Designing an antibody Fv against an Acetobacteraceae monooxygenase

Target, a monooxygenase from Acetobacteraceae: MADGPVVIFVDFANHDFSAERTEALKPMAEEIGRAPGFLWKIWTEDRQAGRAGGVYLFSSRALAETYVEAHRLRLAKRGVHEMVAEYRSINATLSAINHAPVGQLPSGQ

Starting Fv, with VH and VL each numbered sequentially: VH: EVQLQQSGAELVKPGASVKLSCTASGFTRSDPYVHWVKQRPEQGLEWIGRIDTNDGYTKYDPKFQGKATITADTSSNSAYLQLSSLTSEDTAVYYCSRRRNDINSYYWGQGTLVTVSA VL: DIQMTQSPSSLSASLGGKVTITCKASQDIKQLLAWYQHKPGKGPRLLIHYADLLGPGIPSRFSGSGSGRDYSFSISNLEPEDIATYYCLQLYGNYTFGGGTKLEIK

A model of the two together, with the target as the first chain:
């Protein structure tokens, strides 16, 4: 099992899709960006199903696992009890053909 | 109804290997990890390791590196713990555990007693 | 690896009383800590998760607190069913149990 970059998919219940929620979440987005191993996140919403979440890239599986458990804690303290998290390794060869921003980030920066 | 069903008790000789099973039912889109825990009366509970049942990614406590091998079979909803080069120190009850699809619940199997005796 | 130091290793207390058990982590574990009850012949039972949240169906006489490296667990109004061994479990990275606390009720 490679310890290189990993994509995670997170999904949980959410019923507030207002601009006010987005504004209120900006400090959390900044905090998430400082998590060890964090590279990027796409914030996802499914208004019809009442779900929110994200697609993340982390520099290693171990760092992603630590983040996921911390995020579960954060949601549990807010009464959100259903958080799904899944991990996927990356086909770097195919991803590079489509210029995906995965596995190619400068390590010194 | 969520259940983790573990295989039956084992009586084995030193130096042998044993493979224990843990079969899940009633779990749906949830945390894919299955954990294994060793329990000895004098030593308490020890986390052995875990496996992501989706892709086979494992992690072990360093004390169990080389002793334990955790595998999974998604088609049968089962995870396995193999213990090698058995000694009397391996005599214990072994539990499997898995989180359901909510954040605050873990389910535990009934435990499997392994007895290592000459 | 994260070490968990659990104290005391054993306790004796009276019905209706209160006990407190502590765990200290070798590093900040960000409240990623659970408390479990274990009785012979049964799997461990989750009592408290994330330092201070009651597990499902767990009575409020069980409580937890703490942050950083220092965590506490209490049982008030002790009942005979509370005779068990209690463990903390850190969830930060790899998992590590504390050494356990045997509770007896006299």
């Amino acid at each position: 099992m490679a310890d290189g970059p990993v994509v995670i998919f997170v999904d949980f219940a959410n019923h507030d899709f207002s601009a006010e929620r987005t504004e209120a979440l900006k400090p959390m987005a900044e905090e998430i960006g400082r998590a060890p191993g964090f590279l990027w996140k796409i914030w996802t919403e499914d208004r019809q199903a009442g779900r929110a979440g994200g697609v993340y890239l982390f520099s290693s599986r171990a760092l992603a696992e630590t983040y996921v458990e911390a995020h579960r804690l954060r949601l549990a303290k807010r009464g959100v009890h259903e958080m799904v998290a899944e991990y996927r390794s990356i086909n770097a060869t195919l991803s590079a053909i489509n210029h995906a921003p995965v596995g190619q980030l400068p390590s010194g920066q | 109804e969520v259940q983790l069903q573990q295989s039956g008790a084992e009586l084995v000789k030193p130096g042998a290997s044993v493979k224990l099973s843990c079969t899940a039912s009633g779990f749906t889109r949830s945390d894919p990890y299955v954990h294994w825990v060793k329990q000895r009366p004098e030593q308490g509970l020890e986390w052995i390791g875990r496996i992501d049942t989706n892709d086979g990614y494992t992690k072990y406590d360093p004390k169990f590196q080389g002793k334990a091998t955790i595998t999974a079979d998604t088609s049968s909803n089962s995870a396995y713990l193999q213990l090698s080069s058995l000694t009397s120190e391996d005599t214990a009850v072994y539990y499997c555990s898995r989180r359901r699809n909510d954040i605050n619940s873990y389910y535990w199997g009934q435990g499997t007693l392994v007895t290592v005796s000459a | 690896d994260i070490q968990m130091t659990q104290s005391p290793s054993s306790l004796s207390a009276s019905l209706g009383g209160k006990v407190t058990i502590t765990c200290k982590a070798s590093q900040d574990i960000k409240q990623l800590l659970a408390w479990y009850q274990h009785k012979p012949g049964k799997g461990p039972r989750l009592l408290i998760h994330y330092a201070d949240l009651l597990g499902p169906g767990i009575p409020s006489r069980f409580s937890g607190s703490g942050s950083g490296r220092d965590y506490s667990f209490s049982i008030s109004n002790l009942e005979p069913e509370d005779i068990a061994t209690y463990y903390c479990l850190q969830l930060y990275g790899n998992y590590t149990f504390g050494g356990g606390t045997k509770l007896e009720i006299k």

All structures and outcomes described here come from model predictions, and none has been measured in an experiment.

1. The first variant combines VH R50→P, G56→H, K59→Y and N101→S. Computed binding drops sharply from the starting design, which remains the baseline. VH R50 and K59, both in CDR-H2, start out forming salt bridges with target E65, and the variant has no reliable binding pose. Removing both positive charges from this glutamate is a likely cause, and proline may also distort the backbone.

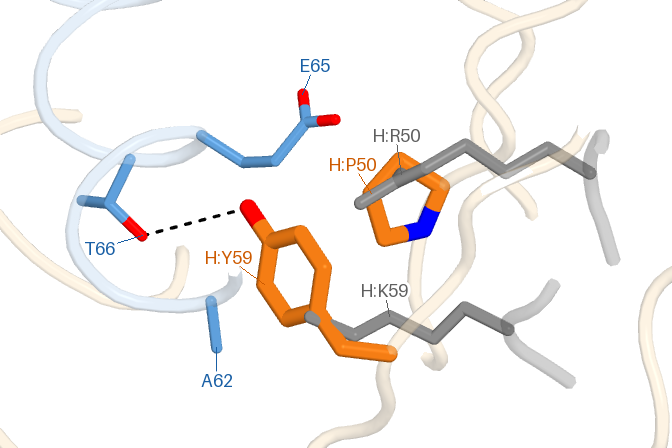
VH K59→Y and R50→P near target A62, E65 and T66, with old side chains in gray, new ones in orange and target residues in blue. The close-ups each come from a single predicted structure, whose polar contacts are dashed; the description keeps to bonds found in a majority of the models.

2. VL L91→N and G93→L, both in CDR-L3, are predicted to weaken binding greatly. The original residues only graze target E69 and T66, respectively, so lost contacts hardly explain why the model can no longer place the Fv with confidence. The loop may depend on the leucine for internal packing, or on the glycine for its small size and flexibility.

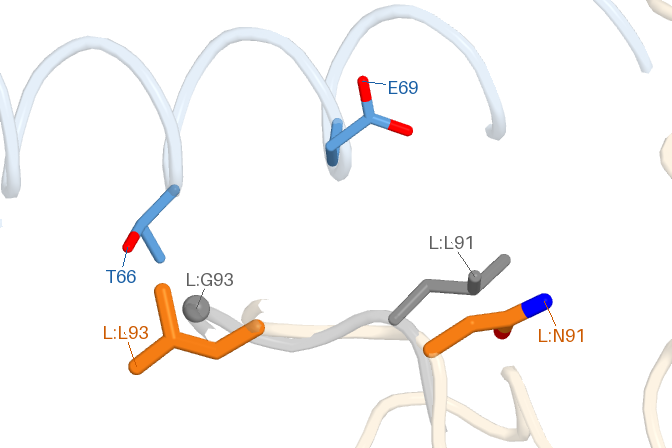
VL G93→L and L91→N beside target T66 and E69.

3. With VH R29→G and G56→A plus VL Y50→I, computed binding goes down. In CDR-L2, VL Y50 hydrogen bonds to target E69, lies against R72, L73 and A76, and makes a backbone hydrogen bond with K77. Isoleucine has neither ring nor hydroxyl and only packs against target L73 and K77. The salt bridges from VH D31 to target R72 and VH K59 to target E65 also disappear. Neither swapped VH position has much contact, making the missing tyrosine the leading suspect.

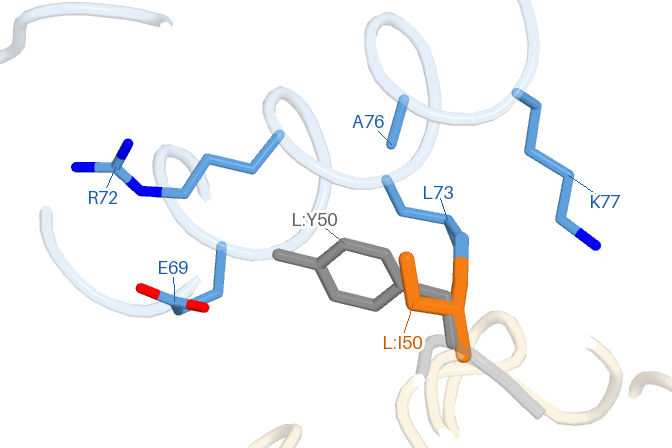
VL Y50→I against target E69, R72, L73, A76 and K77.

4. VH I103→M and N104→L with VL Y50→V make the Fv less likely to bind, by the model. In CDR-H3, methionine turns a glancing contact with target H81 into packing across R72, A76 and H81 through M83, while position 104 stays peripheral. Valine keeps contact with target L73 and K77 but gives up the E69 hydrogen bond and the packing on R72 and A76. The added CDR-H3 contact apparently cannot make up for a small aliphatic residue at VL 50.

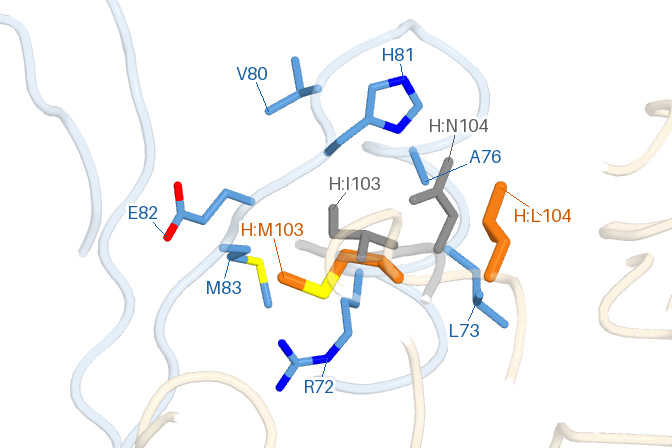
VH I103→M and N104→L among target R72, A76, H81, E82 and M83.

5. Next come VH K59→E and R99→K with VL L53→I. Computed binding falls steeply, and no dependable pose emerges. The glutamate replaces a salt-bridge partner of target E65 with a like charge. Lysine at VH 99 stays positive but may not reproduce arginine's bridge to target E69, and isoleucine reshapes a side chain resting on target A76 and K77. Any of the three could contribute.

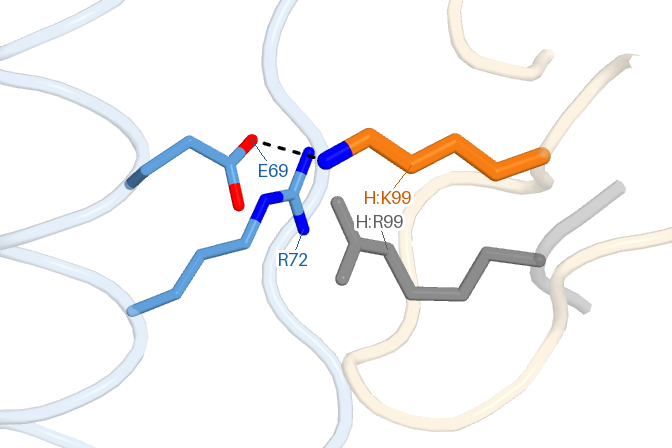
VH R99→K beside target E69 and R72.

6. VH K59→N and D102→N with VL K30→L are predicted to strengthen binding, and this variant becomes the baseline. VH 102 goes from brushing target H81 to packing against R72 and E82. VH N101 also gains contact with target E82, and VH Y57 with target E65. VH 59 loses its bridge to that E65, suggesting the bridge is dispensable, while VL 30 still only skims target L73. Closer CDR-H3 packing may explain the gain, though no swap is tested alone.

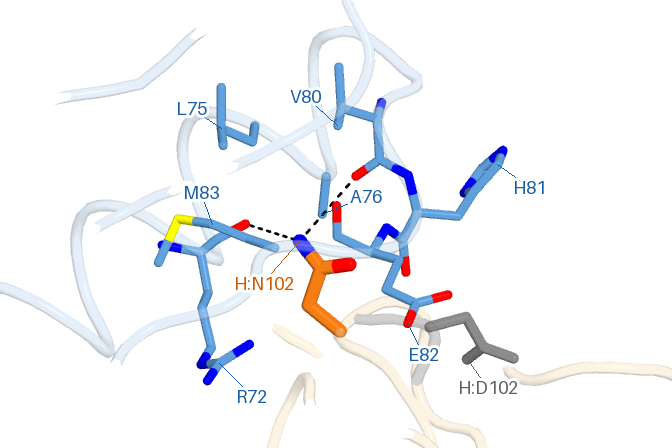
VH D102→N near target R72, H81, E82 and M83, with the two designs superimposed.

7. Pairing VH N102→T with VL Y92→G leaves the Fv much less likely to bind, by the model. Threonine gives up asparagine's packing against target R72 and E82, keeping only faint contact with H81 and E82. Glycine removes the CDR-L3 ring that rests on target T66 and may loosen that loop. A few contacts appear elsewhere, including VH N101 with target V84, but they seem too little to compensate.

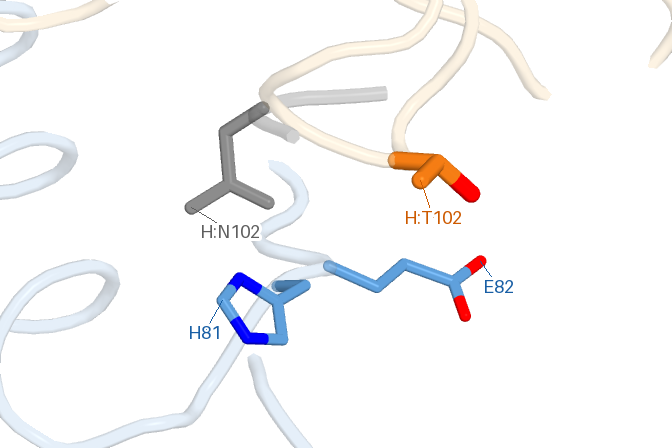
VH N102→T near target H81 and E82, with the two designs superimposed.

8. This variant carries VH Y33→F and VL L91→F, Y92→E and Y95→F. Computed binding goes far down, with no trustworthy placement of the Fv. Phenylalanine in CDR-H1 lacks the hydroxyl that lets VH Y33 hydrogen bond to target R61 and E65. VL E92 replaces the ring on target T66 with an acid, near a helix already bearing E65 and E69. Both are plausible costs, though the other swaps could also disturb CDR-L3.

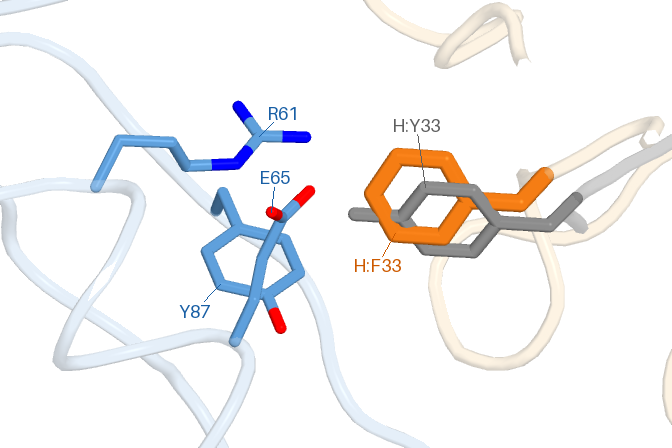
VH Y33→F near target R61, E65 and Y87, with the two designs superimposed.

9. VH S30→T with VL L32→H and G93→P is predicted to weaken binding substantially. Histidine in CDR-L1 keeps leucine's contacts with target E69 and L73 and adds a hydrogen bond to the E69 backbone, but loses A70. Proline gains packing on target E65 and T66, while VH 30 loses its light contacts and VL Y50 loses its hydrogen bond to target E69. New contacts evidently need not mean a better fit: a polar ring may suit this patch less well than leucine.

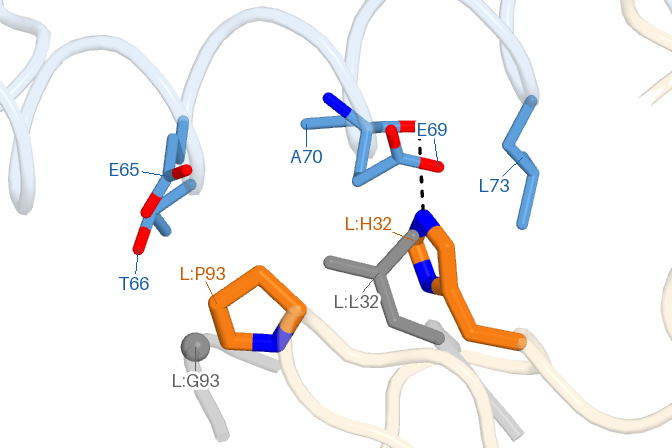
VL L32→H and G93→P along target E65, T66, E69, A70 and L73.

10. With VH R99→K and N102→K, computed binding declines. VH K99 loses the salt bridge to target E69 yet stays close to the positive target R72, so it appears to keep arginine's repulsion without its reward. VH K102 holds on to target E82 but leaves R72, and neighboring VH N101 and I103 lose packing too. At VH 99, arginine's reach and broad guanidinium group probably matter as well as its charge.

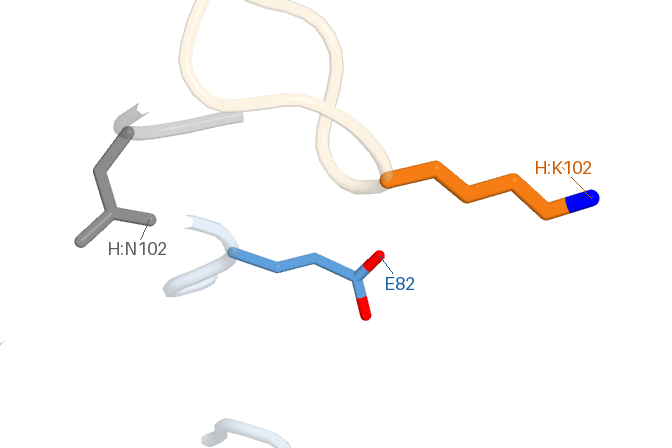
VH N102→K near target E82, with the two designs superimposed.

11. VH Y57→W, N59→K and N101→W come with VL L30→K. The Fv is more likely to bind, by the model, and all four swaps enter the baseline. Where the tyrosine lay against target R61 and E65, VH W57 covers M1, A2, D3 and R61 and hydrogen bonds to E65. VH W101 extends a contact with target E82 across M83, V84 and A85. The two lysines restore starting residues and hardly touch the target, so the broad indole rings are the likeliest source of the gain, though their shares cannot be separated.

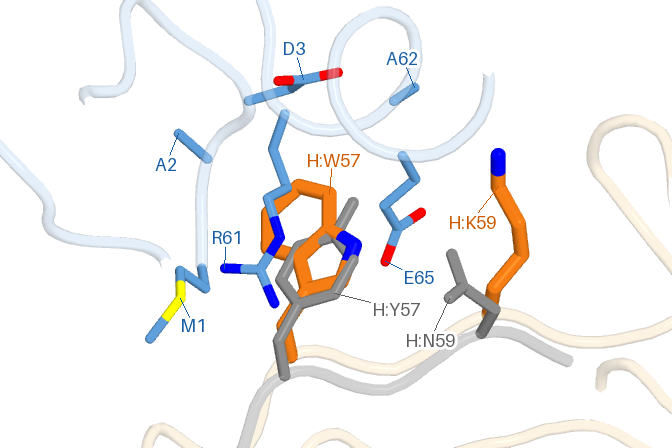
VH Y57→W and N59→K beside target M1, A2, D3, R61, A62 and E65.

12. After VH W57→M, W101→L and I103→Q plus VL D52→E, computed binding drops heavily and the pose becomes uncertain. Both tryptophans give way to smaller side chains that probably cover less surface. Glutamine replaces an isoleucine that packs against target R72 and H81 and shares a backbone hydrogen bond with H81. The acid bridging to target K77 also grows longer, so several parts of the interface are altered at once.

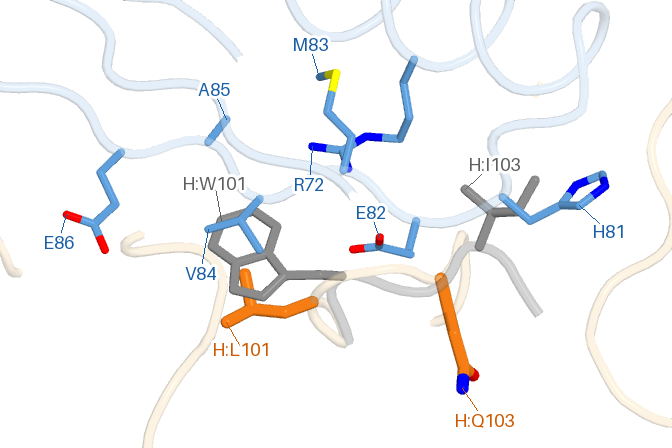
VH W101→L and I103→Q near target R72 and H81 through E86.

13. For VH I103→G and N104→Q with VL D52→N, the model predicts much weaker binding and cannot settle on a pose. Glycine removes the side chain lying against target R72 and H81 and may make CDR-H3 floppier. Glutamine lengthens a residue that hydrogen bonds to target H81, and neutral VL N52 cannot form the salt bridge to target K77. These losses may add up.

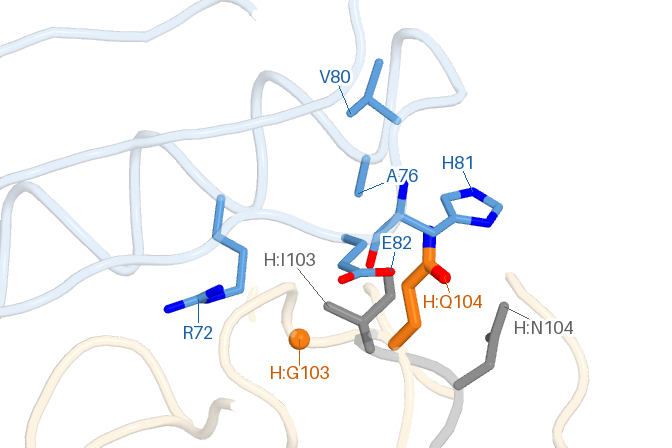
VH I103→G and N104→Q near target R72, A76, H81 and E82, with the two designs superimposed.

14. With VH R29→H and N102→D, computed binding goes up, and the variant takes over as the baseline. VH R29 has a salt bridge to target E86 at this stage, whereas histidine makes no lasting contact. VH 102, back to its starting aspartate, rests against target H81 both before and after. The contacts do not explain this gain, but it cautions against crediting asparagine alone for variant 6.

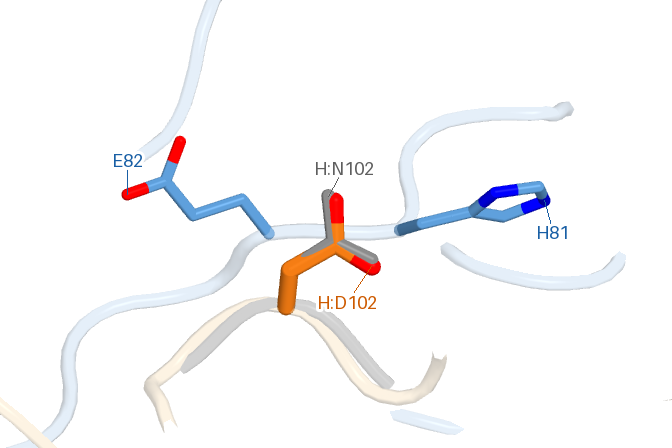
VH N102→D beside target H81 and E82.

15. VH R99→K, D102→N and I103→Q with VL D52→E make binding far less likely, by the model, and yield no convincing pose. The swaps at VH 99 and VL 52 keep their charges but change the geometry available for bridging to target E69 and K77. Glutamine puts a polar group where isoleucine packs against target R72 and H81. VH N102 belonged to earlier baselines, so it is the weakest suspect.

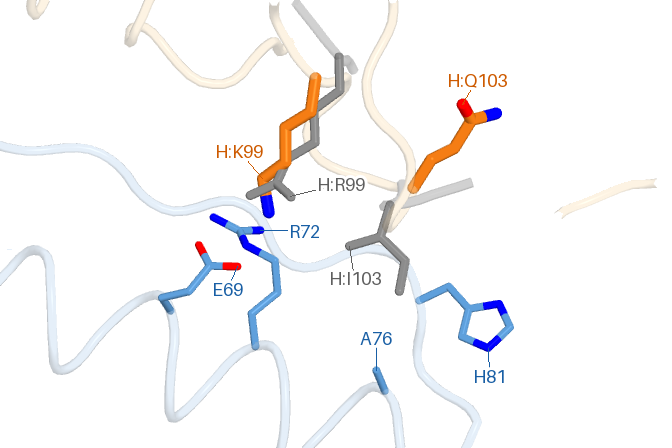
VH I103→Q and R99→K near target E69, R72, A76 and H81, with the two designs superimposed.

16. Here VH D31→E, W57→Y and I103→Q accompany VL Y50→W. Computed binding falls a long way, leaving the pose unresolved. Tryptophan at VL 50 is aromatic but bulkier than tyrosine and lacks the hydroxyl suited to target E69. VH Y57 probably covers less of the target's first residues, and the packing at VH 103 is again at risk. VH D31 only brushes target R72 in the baseline, so it has little contact to lose.

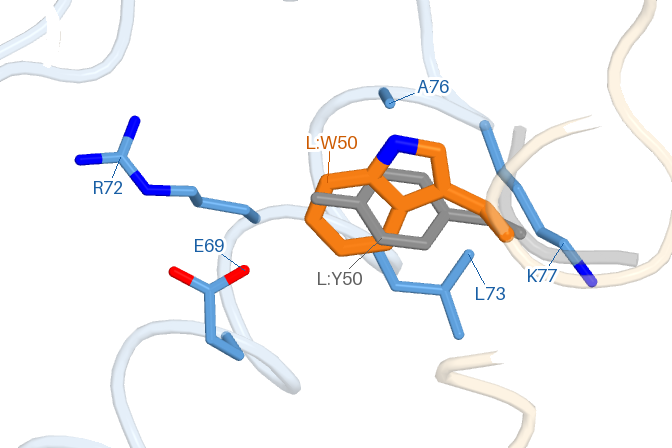
VL Y50→W against target E69, R72, L73, A76 and K77.

17. VH Y33→I and D55→N with VL L32→Y and L53→I are predicted to weaken binding severely, and no credible pose is found. The VH swaps remove a hydroxyl serving target R61 and E65, a ring lying against E65 and Y87, and a charge paired with R61. The VL swaps alter leucines fitted against the target helix from E69 to K77. Lost polar bonds and poorer shape matching could both play a part.

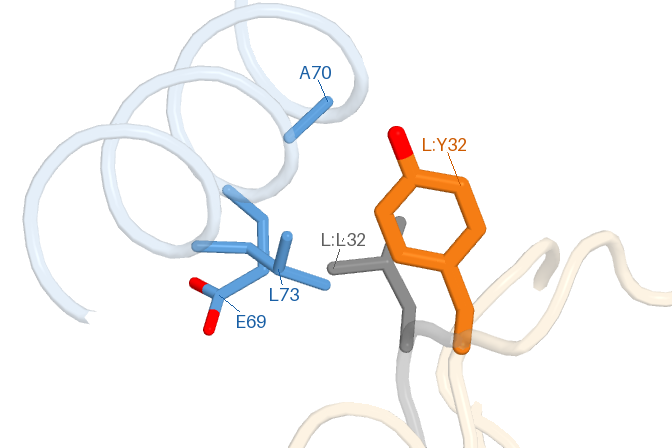
VL L32→Y near target E69, A70 and L73, with the two designs superimposed.

18. Combining VH R50→K with VL Y92→N sends computed binding sharply down, with no well-defined pose. VH R50 supplies the baseline's salt bridge to target E65, which the shorter lysine may not reproduce. Asparagine offers target T66 much less surface than tyrosine does. Either swap, or both, could be responsible.

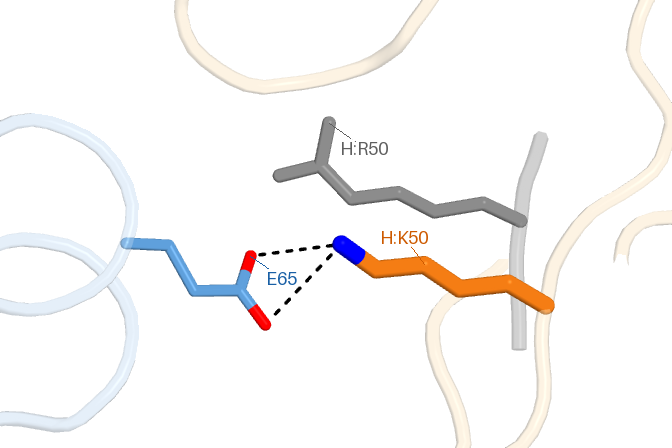
VH R50→K beside target E65.

The best design overall is variant 14, which is predicted to bind far better than the starting Fv. It differs from the start only by VH R29→H, Y57→W and N101→W, since all three swaps from variant 6 are later reversed.

Final Fv: VH: EVQLQQSGAELVKPGASVKLSCTASGFTHSDPYVHWVKQRPEQGLEWIGRIDTNDGWTKYDPKFQGKATITADTSSNSAYLQLSSLTSEDTAVYYCSRRRWDINSYYWGQGTLVTVSA VL: DIQMTQSPSSLSASLGGKVTITCKASQDIKQLLAWYQHKPGKGPRLLIHYADLLGPGIPSRFSGSGSGRDYSFSISNLEPEDIATYYCLQLYGNYTFGGGTKLEIK

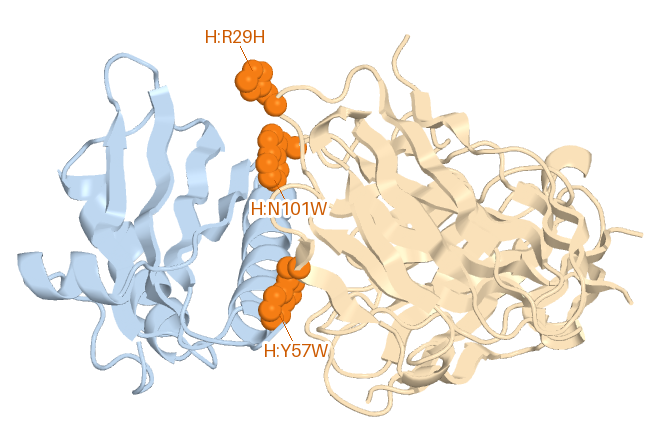
The whole final complex, with the target in pale blue, the Fv in pale orange and side chains that differ from the start as orange spheres.

For this target, the predictions favor a binder that matches the charges along its helical surface. VH D52 and D55 pair with target R61, VH R50 with target E65, VH R99 with target E69, and VL D52 with target K77. Two tyrosines combine packing with hydrogen bonds: VH Y33 around target R61 and E65, and VL Y50 around target E69. Leucines at VL 32 and 53 cover target A70, L73 and A76, and the ring of VL Y92 covers target T66.

Around that core, the predictions favor broad aromatic surfaces, with VH W57 on the target's first three residues and VH W101 across target E82 through A85. A hydrophobic VH I103 and a hydrogen-bonding VH N104 hold CDR-H3 against target H81. VH 59, VH 102 and VL 30 appear to allow some variation.

The predictions disfavor variants that strip target E65 of its positive partners, replace the interface tyrosines at VH 33, VL 50 or VL 92, or fill in VL G93. Seemingly conservative swaps at the salt bridges, such as arginine to lysine or aspartate to glutamate, also appear only in variants with weaker computed binding. Because every variant carries several swaps, these preferences are inferences, but together they favor keeping the shape and charge of the core while extending packing at its edges.